Q: What chemical problem does this site on the HEPN domain-containing protein from Bacteroidales pose?

A: It is a mostly helical surface where nonpolar side chains lie among acids and arginines. A binder has to cover the greasy parts while leaving the charges either water or a partner. All structures and binding outcomes here are computed, not measured.

Q: The target's sequence is: MTDEERRALVSLRLQNAKDTLIELPVLIEHGFWNTTVSRMYYACYYAVAALLLKHGICVKTHSGIRQAFSKEFVLTGQIDKEQSKFYSNLYANRQSGDYDDFIMMNEDKVRELYPKAVVFIDIIERLINEDL

The starting antibody Fv is: VH: QVQLVQSGAEVKKPGASVKVSCKASGYTFTDDDINWMRQAPGQGLEWMGWIDPEKGEPTYADKFQGRVTFTLDTSISTAYMELSRLRSDDTAVYYCARYGYLTLGFDYWGQGTLVTVSS VL: DVVMTQSPLSLPVTLGQPASISCRSSQSRGGSSSLNFLHWYLQKPGQSPQLLIYLVPIRLSGVPDRFSGSGSGTDFTLKISRVEAEDVGVYYCMQTSEDSITFGQGTKLEIK

Computed backbone of the complex, before any changes:
């Protein structure tokens, strides 16, 4: 992959993250709590995937992306541990909501997670743009 | 349905204090921070700080540190802003506003309270 | 320290014509900046400010679709596709950072 092709794919993944993020207010207004948390996770996932790709790290699994993110950005101090805890929590909540009919998201959980997701994606975007 | 209702206009002398109330209704008061702004006649908006209604913890803008106090009474869903050692340049309309979690901005504002400081 | 600069500060416009207001944020080197946390408010004469656009470009429910926000980084724009008499007032941009909230100076929109 050329540097030009990498920059284009990074930009596309970041745009997917931002497009997914702006869906959330509509879902929240209609009370689609499980869907909101699922889409919130994917917004954050697309952003982390873009960041890793910018740094030449191409990982295809959700668990692999989470591990690479921790190793390359959290343990190095580039990203606060609180952001890592948030992403891991969101990953776990998505897993439960997608495959366990007895675990339901509610407004209180979305109220906790949504502002953190907005901040998380902003932090990732700033890191992607730091070496313009 | 969300509504913030502020106390009435006040006239104060320099050196006095003023306490403005902001009563919230239509939502769970402890869910969203209350922010305070002011607007001098013919001027723009100025942020004064906020209070976390669940923890009762205020944050003050540097300009107002030491002169302003935010308090609340959760039993009546009311926030208070007290400004001490008033000067003539404290004449302004004072606003409370809710910091909404969805918008991450001020989605509902009080009607404003005119405080006039004159000798 | 983040400074929000609006342009123009006075905007006379003919009814039915478009209007555009620009907002630029400063960025402190190493300081916090919420360039994606930009909001637009309208303060009509004698009224409290009202939220129009939050987290640019999201329009608040109930705000007419002639209002749109755009921009990224440090440069943001509020557009009104066709100005109506009820749009008269002062428009403020606002940005949030971790520890503070900053308003622009305001843009007074008037019908000429």
């Amino acid at each position: 992959m050329t540097d030009e092709e990498r920059r284009a794919l990074v930009s596309l993944r970041l745009q997917n993250a931002k497009d997914t993020l702006i869906e959330l207010p509509v879902l929240i207004e209609h009370g689609f709590w499980n869907t909101t948390v699922s889409r919130m996770y994917y917004a954050c996932y697309y952003a982390v995937a873009a960041l890793l790709l910018k740094h030449g790290i191409c990982v295809k699994t959700h668990s692999g992306i989470r591990q690479a993110f921790s190793k390359e950005f959290v343990l190095t101090g580039q990203i606060d541990k609180e952001q890592s805890k948030f992403y891991s929590n969101l990953y776990a909540n998505r897993q439960s909501g997608d495959y366990d009919d007895f675990i339901m998201m509610n407004e209180d959980k979305v109220r906790e997670l949504y502002p953190k997701a907005v901040v998380f994606i902003d932090i990732i975007e700033r890191l992607i743009n730091e070496d313009l | 349905q969300v509504q913030l209702v502020q106390s009435g206009a006040e006239v104060k002398k320099p050196g006095a204090s003023v306490k403005v109330s902001c009563k919230a209704s239509g939502y769970t008061f402890t869910d969203d921070d209350i922010n305070w702004m002011r607007q001098a006649p013919g001027q723009g908006l100025e942020w004064m700080g906020w209070i976390d209604p669940e923890k009762g913890e205020p944050t003050y803008a540097d300009k107002f540190q030491g002169r302003v106090t935010f308090t609340l009474d959760t039993s009546i869903s009311t926030a208070y802003m007290e400004l001490s050692r008033l000067r003539s340049d404290d004449t302004a309309v004072y606003y409370c506003a809710r910091y909404g979690y969805l918008t991450l901005g001020f989605d509902y504002w009080g009607q404003g309270t005119l405080v006039t400081v004159s000798s | 320290d983040v400074v929000m600069t609006q342009s123009p500060l006075s905007l006379p416009v003919t009814l039915g014509q478009p209007a555009s207001i620009s907002c630029r944020s400063s960025q402190s080197r190493g300081g916090s900046s919420s360039l994606n946390f930009l909001h637009w408010y309208l303060q009509k004469p004698g009224q409290s400010p009202q939220l129009l656009i939050y987290l640019v470009p999201i329009r608040l429910s109930g705000v007419p679709d002639r209002f749109s926000g755009s921009g990224s980084g440090t440069d943001f724009t509020l557009k009104i596709s066709r100005v109506e008499a009820e749009d008269v007032g002062v428009y403020y941009c606002m940005q949030t950072s971790e520890d503070s909230i900053t308003f622009g100076q305001g843009t007074k929109l008037e019908i000429k």

How do we tell their residues apart?

A: HC and LC mark the binder's heavy and light chains, each numbered sequentially. Residues without a chain label are the target's. Each design is compared with its parent, the best so far.

Q: Is LC Y54M, in the framework, a neutral swap?

A: No, it's predicted to be very detrimental. LC Tyr54 only grazes Pro25, yet with methionine the binder has no reliable placement. So light a contact doesn't explain the loss.

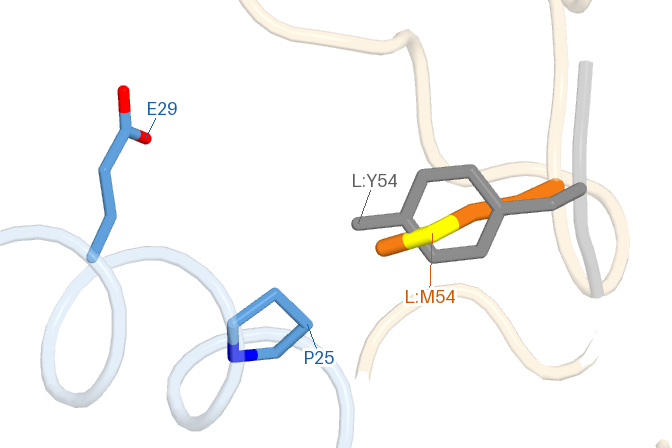
LC Y54M near Pro25 and Glu29, with the old side chain gray, the new one orange and target residues blue. Here and below, any dashes link polar atoms that lie close in one sampled model; the discussion ignores those that don't recur across predictions.

Q: Does HC Y101W+L104V, in CDR-H3, hurt or help?

A: It hurts predicted binding badly. In the parent, HC Tyr101 lies against Arg111 and Pro115, and HC Leu104 against Pro115 and Val118. The variant can't be placed with confidence, and neither swap can be blamed alone.

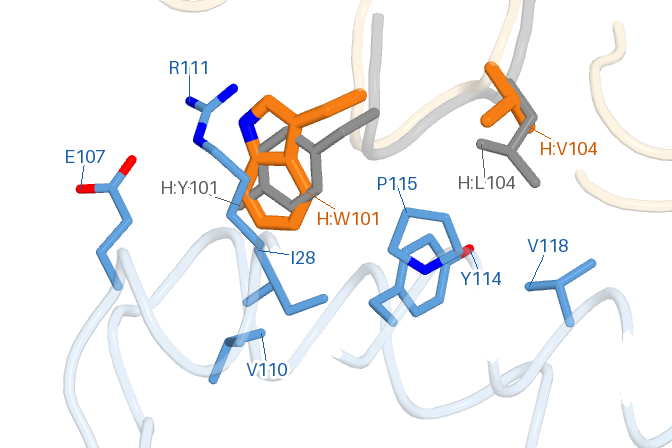
HC Y101W+L104V with Arg111, Tyr114, Pro115 and Val118.

Q: Does HC D32E+D33N with LC S34T+V56A retain less affinity than the parent?

A: Yes, far less is predicted, and its position is uncertain. In the parent's CDR-H1, HC Asp32 forms a salt bridge with Arg111. LC Ser34 brushes Arg126, and the other two have no lasting contact. A longer acid may fit the bridge poorly, but that swap isn't isolated.

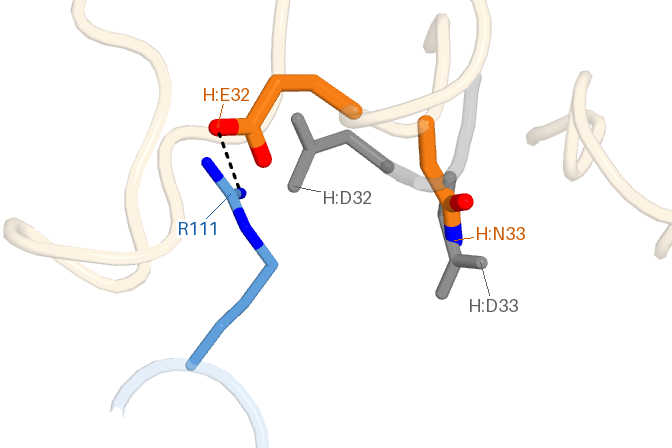
HC D32E+D33N beside Arg111.

Q: Say we combine HC D32E with LC N36R. Gain, loss, or no real change?

A: A large predicted loss, with no trustworthy bound structure. The acid bridging to Arg111 is lengthened again, while LC Asn36, a CDR-L1 residue resting on Asp122, becomes long and positive. Either could be responsible, however attractive arginine beside an acid looks.

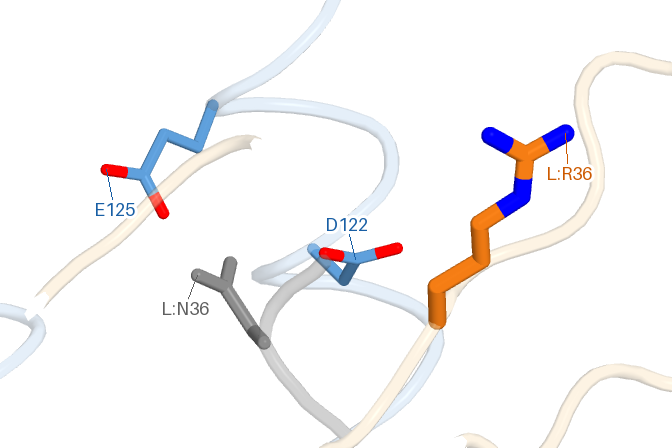
LC N36R near Asp122 and Glu125, with the variant laid onto the parent's pose.

Q: Is HC L102V, in CDR-H3, neutral for binding?

A: No, it's predicted to be beneficial, and this becomes the parent. Like leucine, valine nestles against Pro25, Ile28 and Tyr114, with a backbone hydrogen bond to Tyr114. The unchanged contacts don't explain the gain, though a shorter, less flexible side chain may settle more easily.

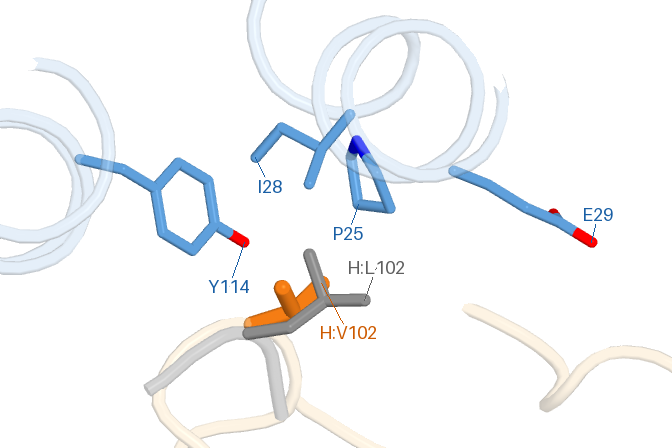
HC L102V among Pro25, Ile28 and Tyr114.

Q: Say whether LC I58F, in CDR-L2, hurts or helps.

A: It hurts greatly in the prediction. Isoleucine sits against Ile22, and phenylalanine reaches Leu21 as well. The extra contact doesn't account for a loss; perhaps the ring is too bulky here.

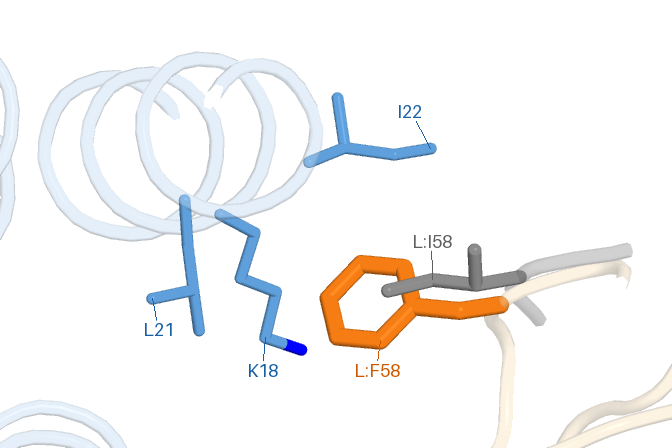
LC I58F beside Leu21 and Ile22.

Q: Does HC D31Y+Y101W with LC L35S+N36L retain less affinity than the parent?

A: No, it's predicted to hold more, and all four swaps carry forward. In CDR-H1, HC Tyr31 still leans on Arg111, but trades aspartate's salt bridge and backbone hydrogen bond there for a hydrogen bond to Asp108. HC Asp32 loses its bridge too. HC Trp101 keeps Ile28, Val110 and Arg111, and exchanges Pro115 for Tyr114.

In CDR-L1, LC position 35 shifts from Val119 to Asp122. Where asparagine only skimmed Asp122, LC Leu36 bonds to it through the backbone and lies against Arg126. Aromatic packing may offset the lost bridges, but no single swap can take the credit.

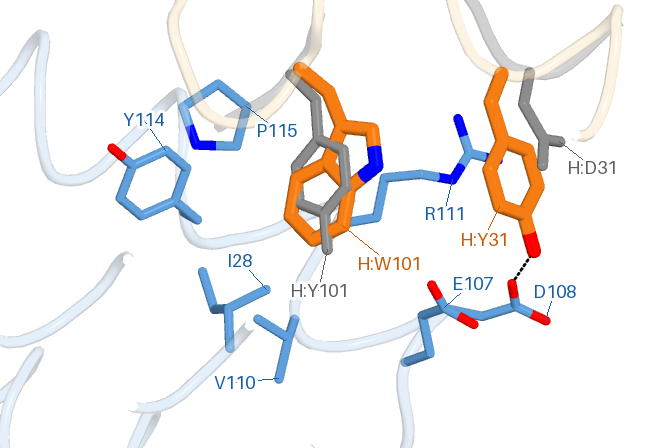
HC D31Y+Y101W with Ile28, Asp108, Arg111 and Tyr114.

Q: Suppose we make HC W101Y+V102Y. Gain, loss, or no real change?

A: A large computed loss, leaving no dependable pose. Both parent residues press on Ile28 and Tyr114. Earlier parents accommodate HC Tyr101, so crowding at HC position 102 is the likelier cause, though this pair can't establish it.

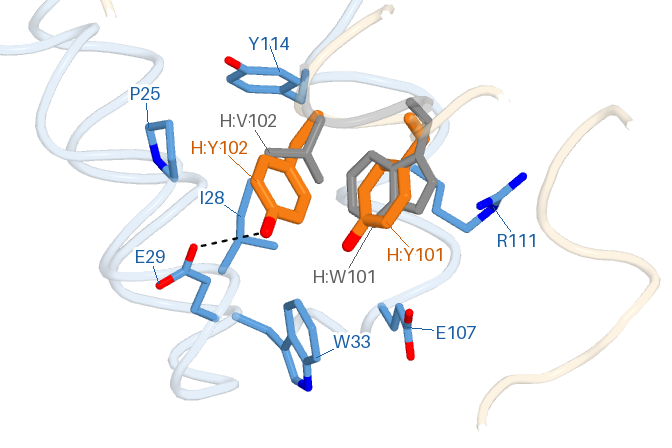
HC W101Y+V102Y near Pro25, Ile28, Arg111 and Tyr114.

Q: Is LC P57E, in CDR-L2, a neutral change?

A: Yes, about neutral as modelled, so the parent stays. Proline has no consistent contact, and glutamate just reaches Lys18. Elsewhere, LC Gly31 gains a backbone hydrogen bond to Arg126, but LC Arg29 brings a like charge near that arginine, and LC Leu36 and LC Phe37 lose contacts with Asp122. These shifts may cancel.

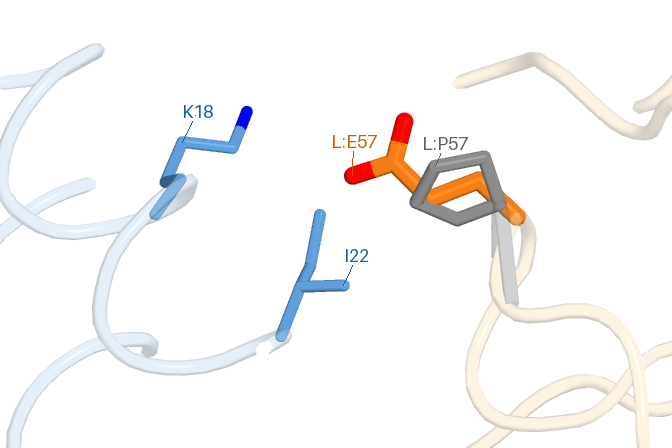
LC P57E near Lys18 and Ile22.

Q: Does HC Y31H+V102I with LC S32R+S34T hurt or help?

A: Neither, by prediction, and the parent stays. HC His31 keeps Arg111 but drops the bond to Asp108. HC Ile102 retains valine's contacts except the packing against Tyr114. In CDR-L1, LC Arg32 gives up serine's contact with Leu127, LC Thr34 gains a backbone hydrogen bond to Arg126, and LC Leu36 loses its bond to Asp122.

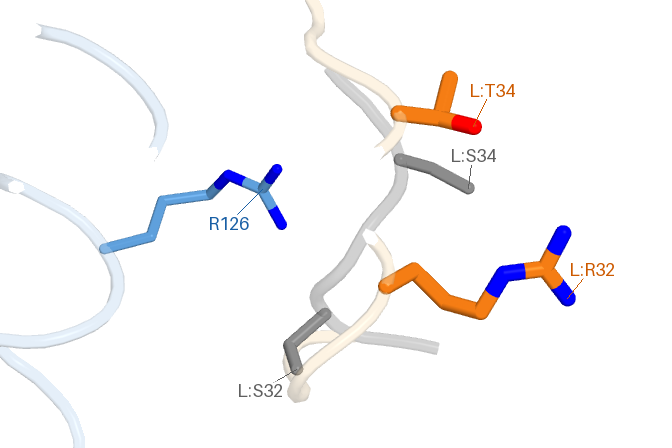
LC S32R+S34T near Arg126, with the parent laid onto the new pose.

Q: Does HC W101I with LC S32L+S35K+L36R retain less affinity?

A: Yes, much less is expected, and no clear binding arrangement emerges. The swaps remove the ring spanning Ile28, Val110, Arg111 and Tyr114, and alter LC residues that meet Leu127, Asp122 and Arg126. Lost packing and added positive charge near Arg126 are both plausible causes.

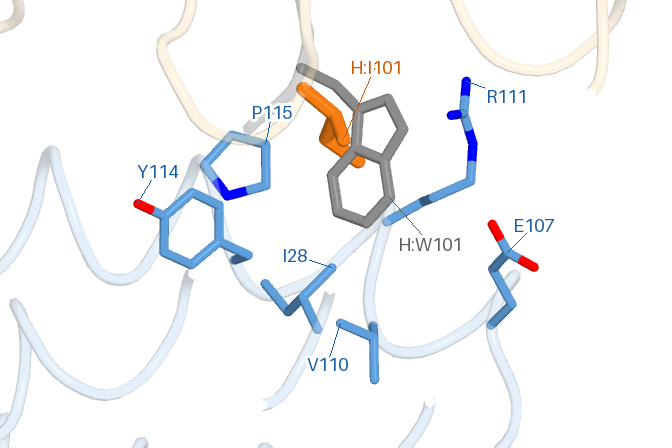
HC W101I among Ile28, Val110, Arg111 and Tyr114.

Q: Say we introduce HC E54K with LC F37L. Gain, loss, or no real change?

A: A predicted gain, making this the parent. In CDR-H2, HC Glu54 grazes Arg111, while lysine finds no steady partner. In CDR-L1, LC Leu37 keeps phenylalanine's contacts with Val118 and Asp122 but not Val119. HC Tyr31 also loses its bond to Asp108. These contacts leave the gain unexplained.

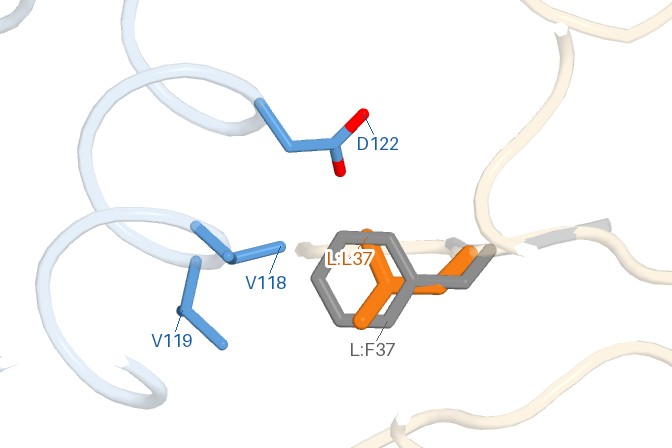
LC F37L beside Val118, Val119 and Asp122.

Q: Is HC V102Y neutral on its own?

A: No, it's predicted to be strongly detrimental. Tyrosine keeps valine's contacts, adds packing against Glu29 and Tyr114, and hydrogen-bonds to Glu29, while HC Asp32 regains its salt bridge. But HC Trp101 comes off Tyr114, and LC Ser35 loses a hydrogen bond to Asp122. The ring may win local contacts by unsettling the wider fit.

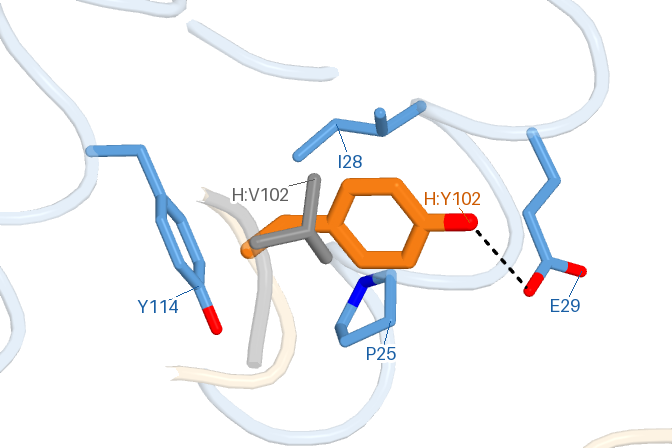
HC V102Y with Pro25, Ile28, Glu29 and Tyr114.

Q: Say whether HC Y31D with LC L36Y hurts or helps.

A: It hurts modelled binding. HC Asp31 recovers its salt bridge with Arg111 but lacks tyrosine's contact with Glu107. LC Tyr36 keeps the backbone bonds to Asp122 and Arg126 and adds packing against Arg126, while LC Ser35 picks up Val119. The additions apparently don't compensate, and either swap could carry the cost.

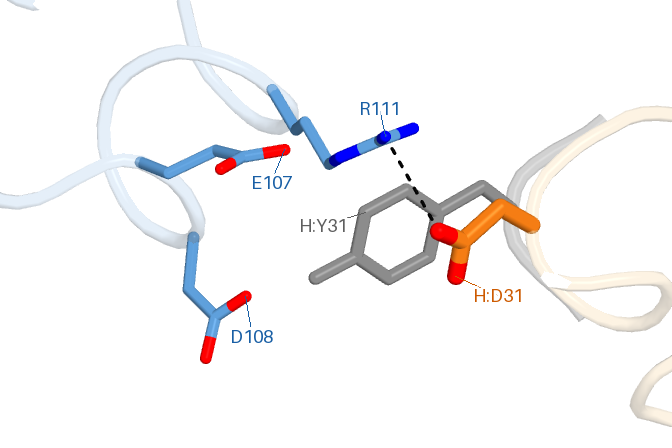
HC Y31D near Glu107, Asp108 and Arg111.

Q: Does the LC S32D design retain less affinity than the parent?

A: Yes, it's computed to retain less. Serine lightly touches Gln78, aspartate has no stable contact, and LC Leu36 gains packing against Arg126. None of this clearly explains the decline.

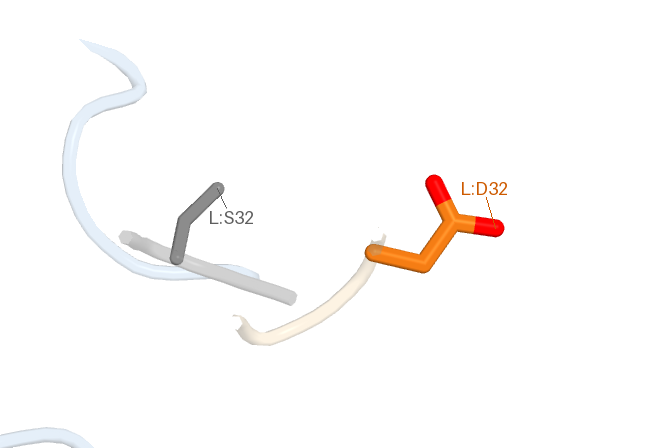
LC S32D, with the parent laid onto the new pose and no target residue close enough to draw.

Q: Suppose we make HC Y31Q+V102F with LC L36R+I58W. Gain, loss, or no real change?

A: A large predicted loss. HC Gln31 keeps Arg111 but loses Glu107. HC Phe102 lies against Tyr114 without the backbone bond. LC Arg36 loses the backbone bond to Arg126 and puts a like charge beside it. LC Trp58 still meets Ile22, but LC Pro57 no longer does.

LC Gly73 also loses its backbone bond to Arg126, although LC Ser34 gains one and HC Asp32 bridges to Arg111. Bulk and repulsion may both contribute.

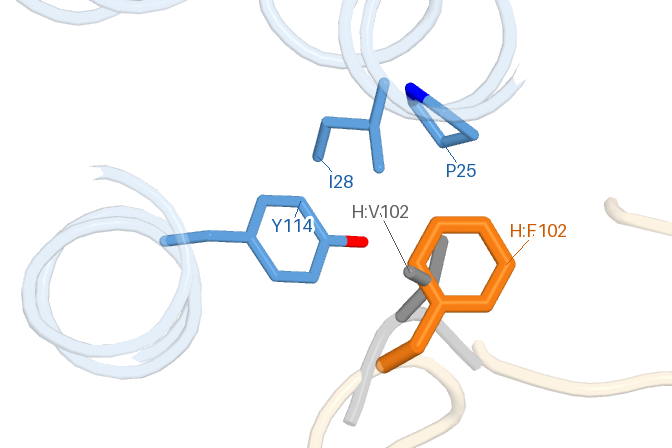
HC V102F beside Pro25, Ile28 and Tyr114.

Q: Which design is best overall?

A: The one carrying HC D31Y+E54K+Y101W+L102V and LC L35S+N36L+F37L. It is predicted to bind far better than the start, with a confidently modelled interface.

Its sequence is: VH: QVQLVQSGAEVKKPGASVKVSCKASGYTFTYDDINWMRQAPGQGLEWMGWIDPKKGEPTYADKFQGRVTFTLDTSISTAYMELSRLRSDDTAVYYCARYGWVTLGFDYWGQGTLVTVSS VL: DVVMTQSPLSLPVTLGQPASISCRSSQSRGGSSSSLLLHWYLQKPGQSPQLLIYLVPIRLSGVPDRFSGSGSGTDFTLKISRVEAEDVGVYYCMQTSEDSITFGQGTKLEIK

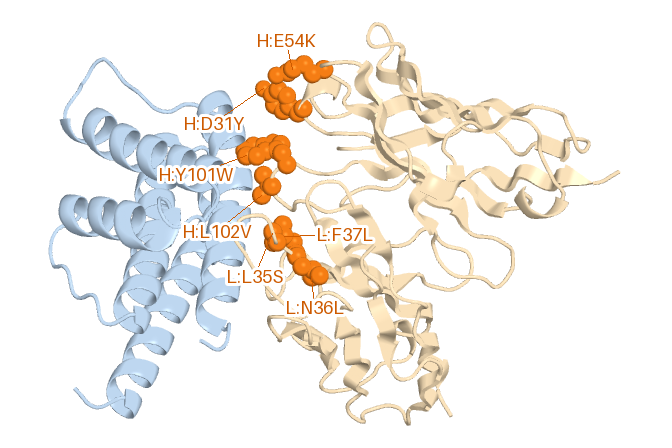
The whole final complex, with the target pale blue, the binder pale orange and side chains that differ from the start as orange spheres.

Q: What does this target want from a binder?

A: The predictions favor a nonpolar CDR-H3. The clearest preference is compact HC Val102 against Pro25 and Ile28, its backbone bonded to Tyr114. HC Leu104 covers Pro115 and Val118. Aromatics at HC positions 31 and 101 lie against Arg111, with HC Trp101 also reaching Ile28, Val110 and Tyr114, though their support comes from combined swaps. A salt bridge to Arg111 appears dispensable.

The favored light chain puts LC Leu37 and LC Leu55 on Val118, LC Pro57 and LC Ile58 on Ile22, and LC Tyr54 on Pro25. It meets Asp122 and Arg126 with uncharged hydrogen-bonding groups, from LC Ser35 and the backbones of LC Leu36 and LC Gly73.

Single swaps argue against HC Tyr102, LC Phe58, LC Met54 and LC Asp32. HC Glu32 and LC Arg36 are suspect too, but appear only in combinations. Above all, the predictions discourage large rings at HC position 102 and LC position 58, even when they touch more of the target.